# Designing a minibinder for a bacterial ketosteroid isomerase-like protein

The target is a bacterial ketosteroid isomerase-like protein: MEWFGGYSMILHSADNLIIHKSTKPGVIILEYEVHGVVHTTNKLYDNRFCSIITIKDRKIIHWRDYMDSLAVVLATS

The starting minibinder, which is the first reference: QEAERLEESIYQRRFARNLLEIMVEFKTIVQKALSSMSPEEARAFRRELAARGFALPPPPGPPGPTSFSITIDIDVDNKEDMAEAVREIAKAV

Folding the sequences together gives this model.
């Protein structure tokens, strides 16, 4: 499992949230940072995300992430 | 003053913060469950989550963005219930 499952990563906080509206009803864009630790390597993990999220009836019905995959590689190696 | 008002309304800011907390908690619970699984178990877990509206992103493929088809209730009190639901699904696989 390449993206998270093989690394025992624990996220402990998220901050620097920026909210963007879009012209498409129900779609918002969130920029934010996440912070945690990878227990298998004992390294800090810090990443930046851009999440495009479609909301309907108070539910997330679609969620797309863009993030820095190099940050994952560095924290897990 | 009110450069901050250009970036948010009271409702949107509060909603977005709650949403971010739910998203991070969901990722954490799922990652913890997956870290104790074999590859075969993880595939079954992903199928079962998807069947119940918690589709995980596919395993890494060609370089590019990660997307989810996911149904998550955004109630503030859902965090522990969500964790329990994920753990119950993990037991079913």
């Amino acid at each position: 499992m390449e993206w998270f499952g093989g690394y025992s990563m624990i996220l402990h906080s998220a901050d620097n949230l920026i909210i963007h509206k879009s012209t498409k009803p129900g779609v918002i864009i969130l920029e934010y940072e996440v912070h945690g630790v990878v227990h298998t390597t004992n390294k800090l993990y810090d990443n930046r995300f851009c999440s495009i999220i479609t909301i309907k009836d108070r539910k997330i019905i679609h969620w797309r992430d863009y993030m820095d995959s190099l940050a994952v590689v560095l924290a897990t190696s | 003053q009110e450069a901050e008002r250009l970036e948010e309304s009271i409702y949107q800011r509060r909603f977005a913060r709650n949403l971010l907390e739910i998203m991070v908690e969901f990722k954490t619970i799922v990652q913890k469950a997956l870290s104790s699984m074999s590859p075969e178990e993880a595939r079954a877990f992903r199928r079962e989550l998807a069947a119940r509206g918690f589709a995980l992103p596919p395993p890494p493929g060609p370089p590019g963005p990660t997307s989810f088809s996911i149904t998550i209730d955004i109630d503030v009190d859902n965090k522990e219930d969500m964790a329990e639901a994920v753990r119950e699904i993990a037991k079913a696989v």

All structures and effects on binding described here come from computation, not from measurement.

## Ser38Thr

What happens when Ser38, in a binder loop, becomes threonine?

The mutant scores above the starting design and becomes the reference. Neither residue keeps a contact with the target, so there is no direct explanation. Elsewhere, binder Thr66 switches its backbone hydrogen bond from target Asp65 to Met67, and binder Phe68 pairs with target Asp65, suggesting a shift in how the two proteins' strands align.

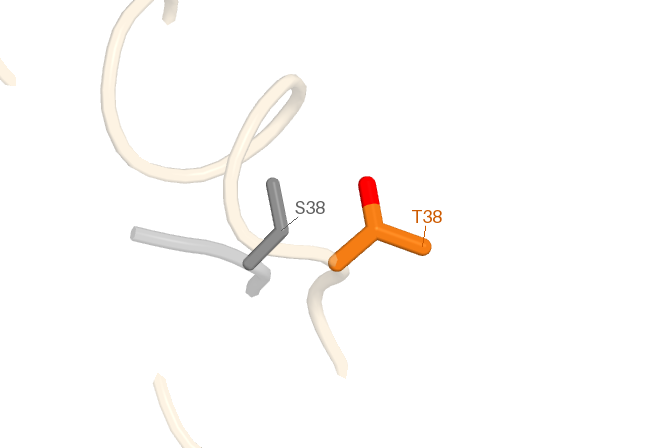
Ser38Thr, with the old side chain gray and the new one orange; target residues, otherwise blue, are too distant to appear. Throughout, dashed lines are the polar contacts of just the one model drawn; some don't hold up in repeat predictions, and the text doesn't count them.

## Glu7Met/Pro39Arg/Ile72Leu

How does the binder fare with Glu7Met in helix 1, Pro39Arg in helix 2 and Ile72Leu in a loop?

It is a far poorer predicted binder, and the reference stands. Positions 7 and 39 have no lasting target contact before or after. Binder Ile72 rests against target Ile60 and Ile61 and forms a backbone hydrogen bond with the latter. Leucine touches target Ile60 and Trp63 but loses both links to Ile61, a plausible cause that this combination cannot isolate.

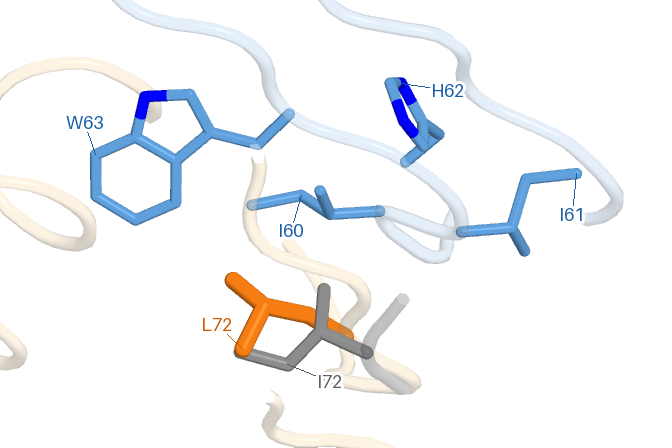
Ile72Leu beside target Ile60, Ile61, His62 and Trp63.

## Thr28Ser/Gln31Tyr

What comes of pairing Thr28Ser with Gln31Tyr in the binder's first helix?

The pair is expected to reduce affinity and is dropped. Position 28 only grazes the target in either form. Binder Gln31 lies against target Gly6, whereas the larger tyrosine reaches target Phe4, Met9 and Leu11. Meanwhile, the backbone bond from binder Ile72 to target Ile61 disappears, and such losses may outweigh the added hydrophobic contact.

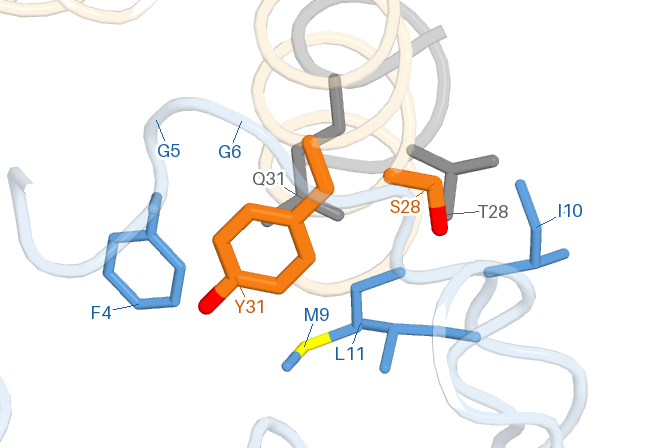
Thr28Ser/Gln31Tyr near target Phe4, Gly6, Met9 and Leu11.

## Ile72Leu

What does the loop change Ile72Leu do by itself?

It scores far below the reference, so isoleucine stays. Leucine still meets target Ile60, but again gives up the packing and backbone bond with target Ile61. This change alone is thus enough for a large predicted loss. Isoleucine branches next to the backbone and favors an extended chain, which may hold this segment in place along the target's strand.

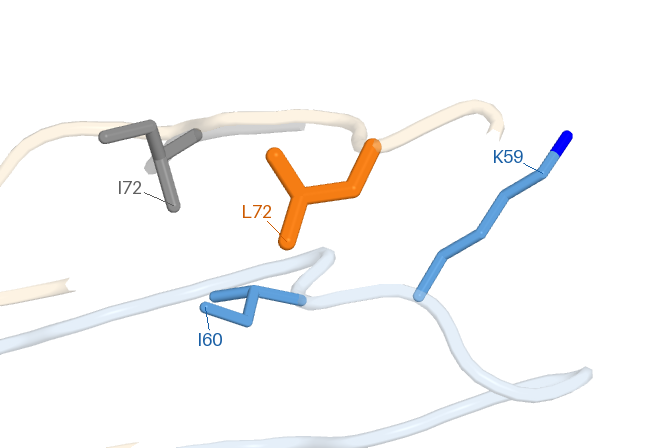
Ile72Leu with target Lys59 and Ile60, the old binder superimposed on the new pose.

## Ser67Pro/Ser69Thr/Asp73Thr

Where do Ser67Pro and Ser69Thr in the binder's strand, with Asp73Thr in the following loop, leave the design?

Together they are predicted to be harmful, and none is kept. Proline preserves the contact with target Tyr66, although it generally suits strands poorly. Binder Ser69 hydrogen-bonds to target His62 and leans on Arg64, while threonine only brushes them. At position 73, threonine touches target Lys59 but lacks the charge for aspartate's salt bridge. Any of these could contribute.

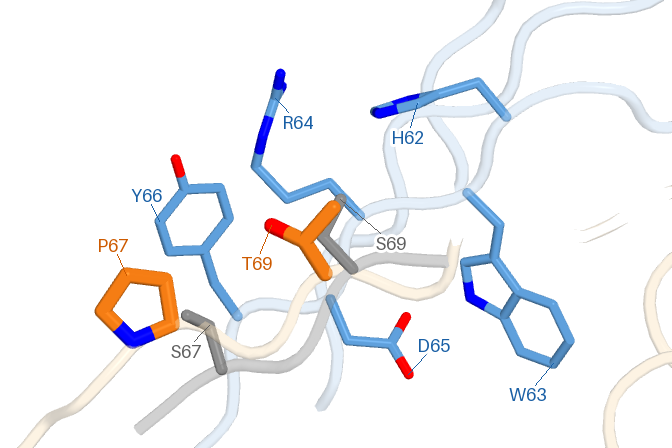
Ser67Pro and Ser69Thr along the target stretch from His62 to Tyr66.

## Leu34Asp

What is the effect of aspartate in place of Leu34 in binder helix 1?

The change is predicted to be severely damaging and is discarded. Leucine sits against target Tyr7, whereas the mutant cannot be placed reliably on the target, so its contacts are unknown. A likely reason is the cost of putting a charged, strongly hydrated group against an aromatic surface.

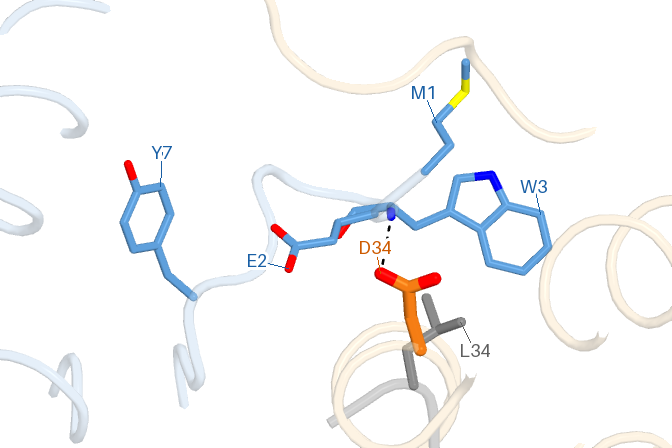
Leu34Asp with target Met1, Glu2, Trp3 and Tyr7.

## Phe15Tyr/Ser67Val/Asp73Glu

How does a mutant with Phe15Tyr in helix 1, Ser67Val in the strand and Asp73Glu in the loop compare?

It scores far below the reference and is set aside. Tyrosine presses on target Ile55, which phenylalanine only skims, valine moves position 67 from target Tyr66 to Arg64, and glutamate retains the salt bridge to target Lys59. However, binder Thr66 loses its backbone bond to target Met67, and binder Ile72 comes off target Ile60. Disturbed strand pairing may be responsible, though no single change can be blamed.

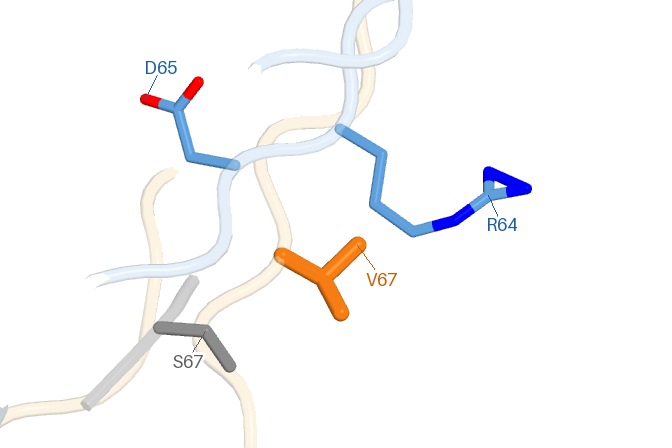
Ser67Val near target Arg64 and Asp65, with the old binder overlaid on the new pose.

## Met23Gln/Ile70Leu/Val76Leu

What follows from combining Met23Gln in helix 1, Ile70Leu in the strand and Val76Leu in the loop?

The combination is expected to reduce affinity greatly, leaving the reference in place. Binder Met23 nestles among target Tyr32, Ile53 and Trp63, while binder Ile70 and Val76 make side-chain contacts and backbone bonds with target Trp63 and Arg58, respectively. The mutant yields no trustworthy model of the complex. Burying a polar amide could be costly, as could replacing two strand-favoring, β-branched residues.

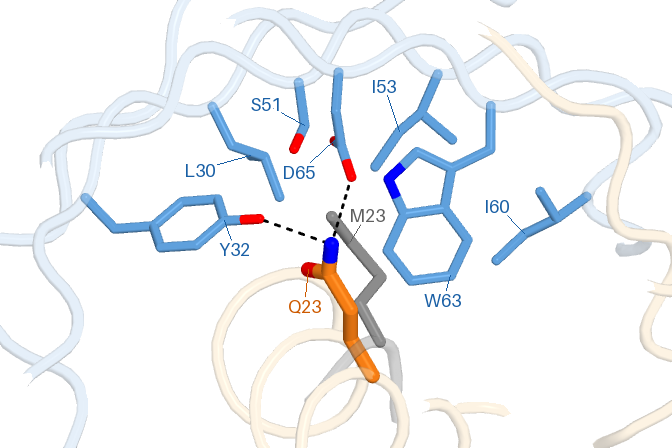
Met23Gln among target residues including Tyr32, Ile53 and Trp63.

## Ser35Ala/Ile74Val

How does the binder respond to trimming two side chains, with Ser35Ala in helix 1 and Ile74Val in the loop?

The result is a much poorer predicted binder, which is not retained. Ser35 hardly reaches target Tyr7, while alanine settles against target Ser8. Binder Ile74 forms a backbone bond with target Ile60, but valine only rests against that residue. The bond between binder Thr66 and target Met67 also goes, so weaker backbone pairing is a possible cause.

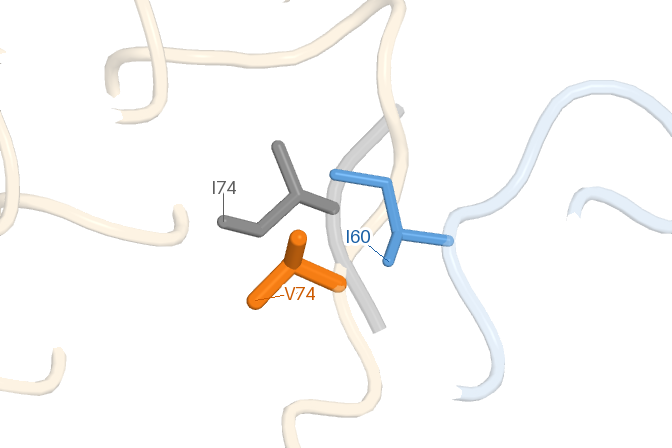
Ile74Val next to target Ile60.

## Gly64Met/Ser69Glu

What do Gly64Met, in the loop before the binder's strand, and Ser69Glu, within it, do together?

They are expected to enhance affinity, and this mutant becomes the reference. Glycine has no stable target contact, whereas methionine reaches the target's Trp3 and Tyr7 and its helical residues Ser69, Val72 and Val73. On the binder, Glu69 trades serine's hydrogen bond to target His62 for packing there and a salt bridge with target Arg64. The gain may come from hydrophobic burial, charge pairing or both.

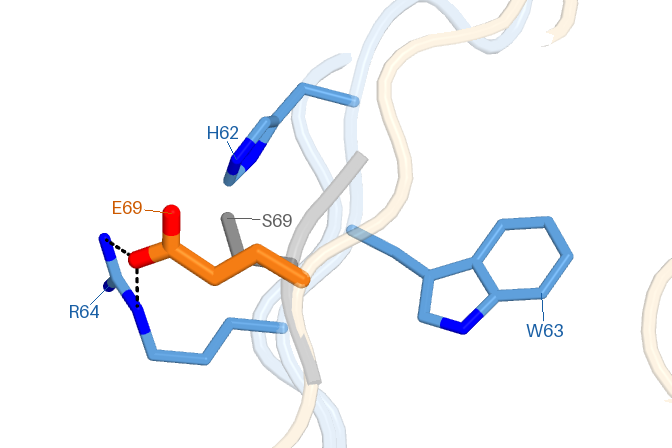
Ser69Glu facing target His62, Trp63 and Arg64.

## Val24Ala

What if Val24 in binder helix 1 is shortened to alanine?

This is predicted to be very harmful, so valine remains. Valine contacts target Leu11, and with alanine the binder finds no dependable placement. Removing just two methyl groups may leave a gap where the helix needs hydrophobic support.

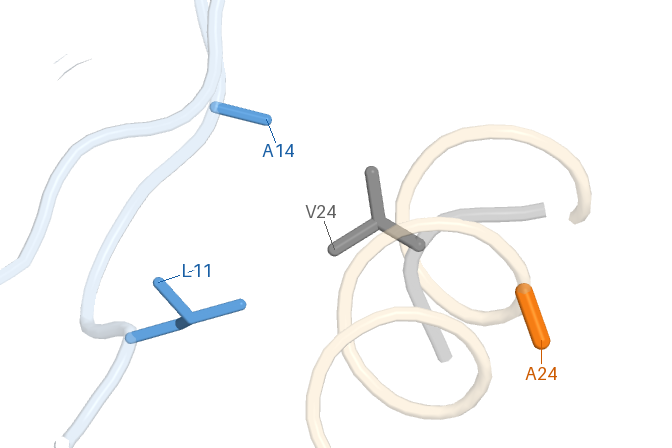
Val24Ala beside target Leu11 and Ala14.

## Met23Leu

How does leucine compare with methionine at position 23 of the same helix?

Met23Leu scores below the reference and is not adopted. Methionine spans target Ile53 and Trp63, but leucine keeps only Trp63, and neighboring binder Ile22 parts from target Ile60. Hydrophobicity alone seems insufficient here, and methionine's longer, flexible chain probably fits better.

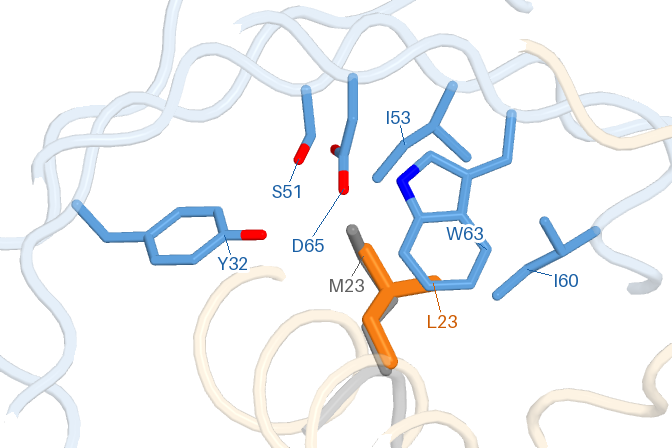
Met23Leu with nearby target residues, including Ile53, Ile60 and Trp63.

## Asp77Glu

What does lengthening the binder's loop residue Asp77 to glutamate do?

It gives a poorer predicted binder, and aspartate is kept. Asp77 forms a salt bridge with target Arg58, while glutamate merely lies against it. Since the charge is unchanged, the extra methylene probably puts the carboxylate out of position.

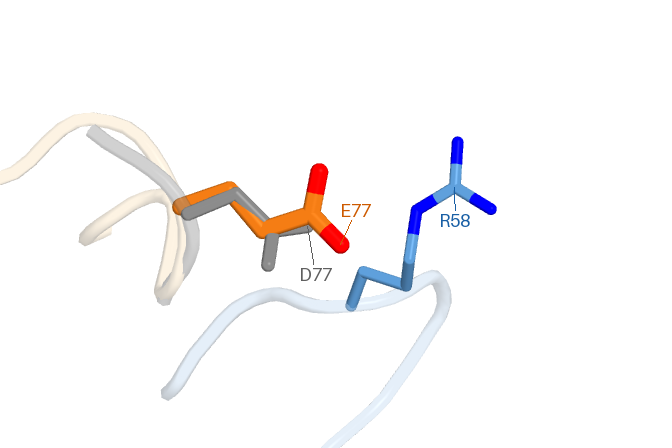
Asp77Glu alongside target Arg58.

## Ser67Asn

How does asparagine fare in place of Ser67 in the binder's strand?

The change is expected to reduce affinity and is left out. Both residues touch target Tyr66, so the local contact does not explain the result. Binder Met64 does lose target Val73, which may mean that the adjoining loop shifts.

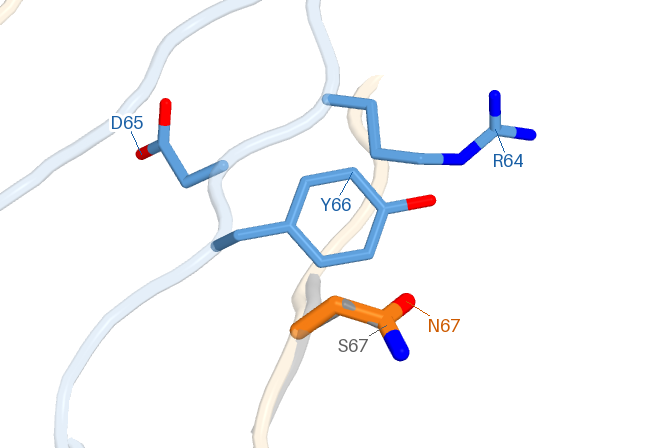
Ser67Asn opposite target Arg64, Asp65 and Tyr66.

## Ala3Asn/Glu7Met/Phe68Val

What results when Ala3Asn and Glu7Met in helix 1 accompany Phe68Val in the strand?

The set is predicted to be highly damaging, and the reference holds. Positions 3 and 7 make no persistent target contact in either design. Valine keeps Phe68's contact with target Trp3 and its backbone bond to target Asp65, but no longer reaches target Met67. Loss of the aromatic ring is a reasonable suspect, though it is not tested alone.

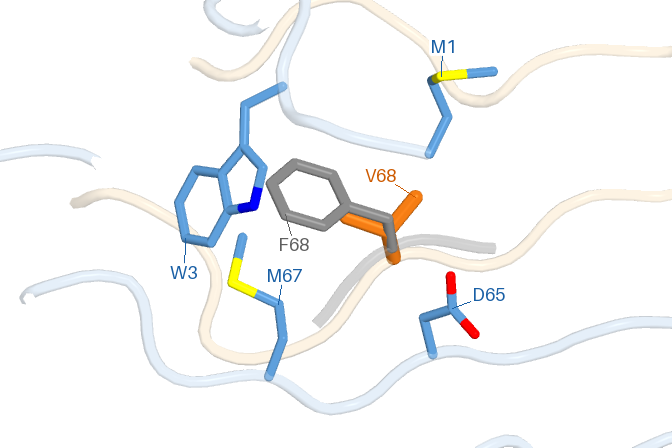
Phe68Val with target Met1, Trp3, Asp65 and Met67.

## Ala3Asn/Tyr11Arg/Ile70Val

Where does the binder stand with Ala3Asn and Tyr11Arg in helix 1 and Ile70Val in the strand?

It scores above the reference, and all three changes carry forward. Position 3 stays off the interface, and arginine loses Tyr11's faint contact with target Arg58. Valine, β-branched like isoleucine, preserves the packing against target Phe4 and Trp63 and the backbone bond to Trp63. These contacts do not account for the gain.

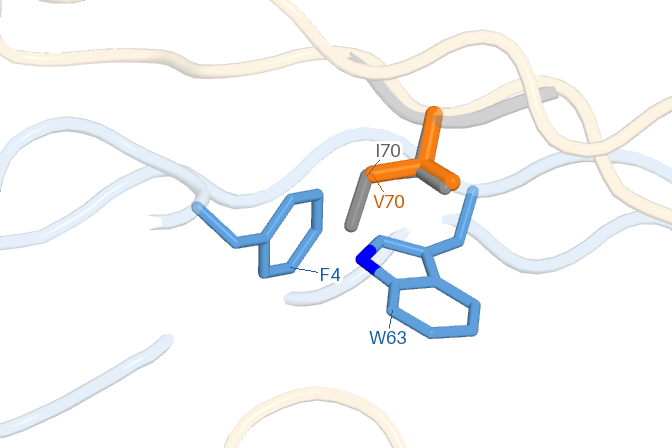
Ile70Val against target Phe4 and Trp63.

## Ala3Asn/Tyr11Arg/Ser38Thr/Gly64Met/Ser69Glu/Ile70Val

The best design overall carries these six changes and is a far better predicted binder than the start, with a confidently modelled interface.

Its sequence: QENERLEESIRQRRFARNLLEIMVEFKTIVQKALSSMTPEEARAFRRELAARGFALPPPPGPPMPTSFEVTIDIDVDNKEDMAEAVREIAKAV

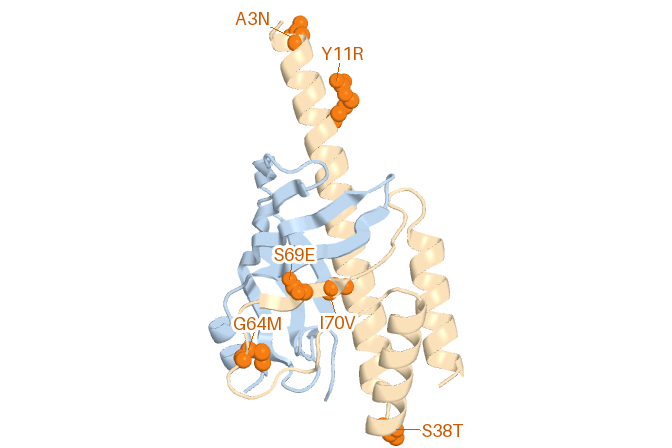
The final complex, with the target pale blue, the binder pale orange and side chains that differ from the start as orange spheres.

## What this target wants from a binder

The predictions favor a helix with a well-fitted hydrophobic face. That means flexible Met23 against target Ile53 and Trp63, Val24 against target Leu11, and nonpolar Leu34 near the target's N-terminus. Binder Leu19, Leu20 and Phe26 extend this face, and binder Lys27 forms a salt bridge with target Asp65, though these four are never varied.

They also favor an extended segment paired with the target's backbone between Arg58 and Met67, through binder positions 66, 68, 70, 72, 74 and 76. Isoleucine at 72 has the clearest support. The evidence for aromatic Phe68 and for β-branched Val70, Ile74 and Val76 comes only from combined changes, as does that for Met64 reaching the target's helix. Along this segment, the acidic binder residues Glu69, Asp73 and Asp77 complement target Arg64, Lys59 and Arg58, respectively.

The predictions argue against aspartate at binder position 34, shrinking Val24, replacing the small Ser67, and disturbing the backbone pairing. They also discourage treating similar side chains as interchangeable: Ile72Leu, Met23Leu and Asp77Glu each preserve chemical character, yet each is expected to reduce affinity.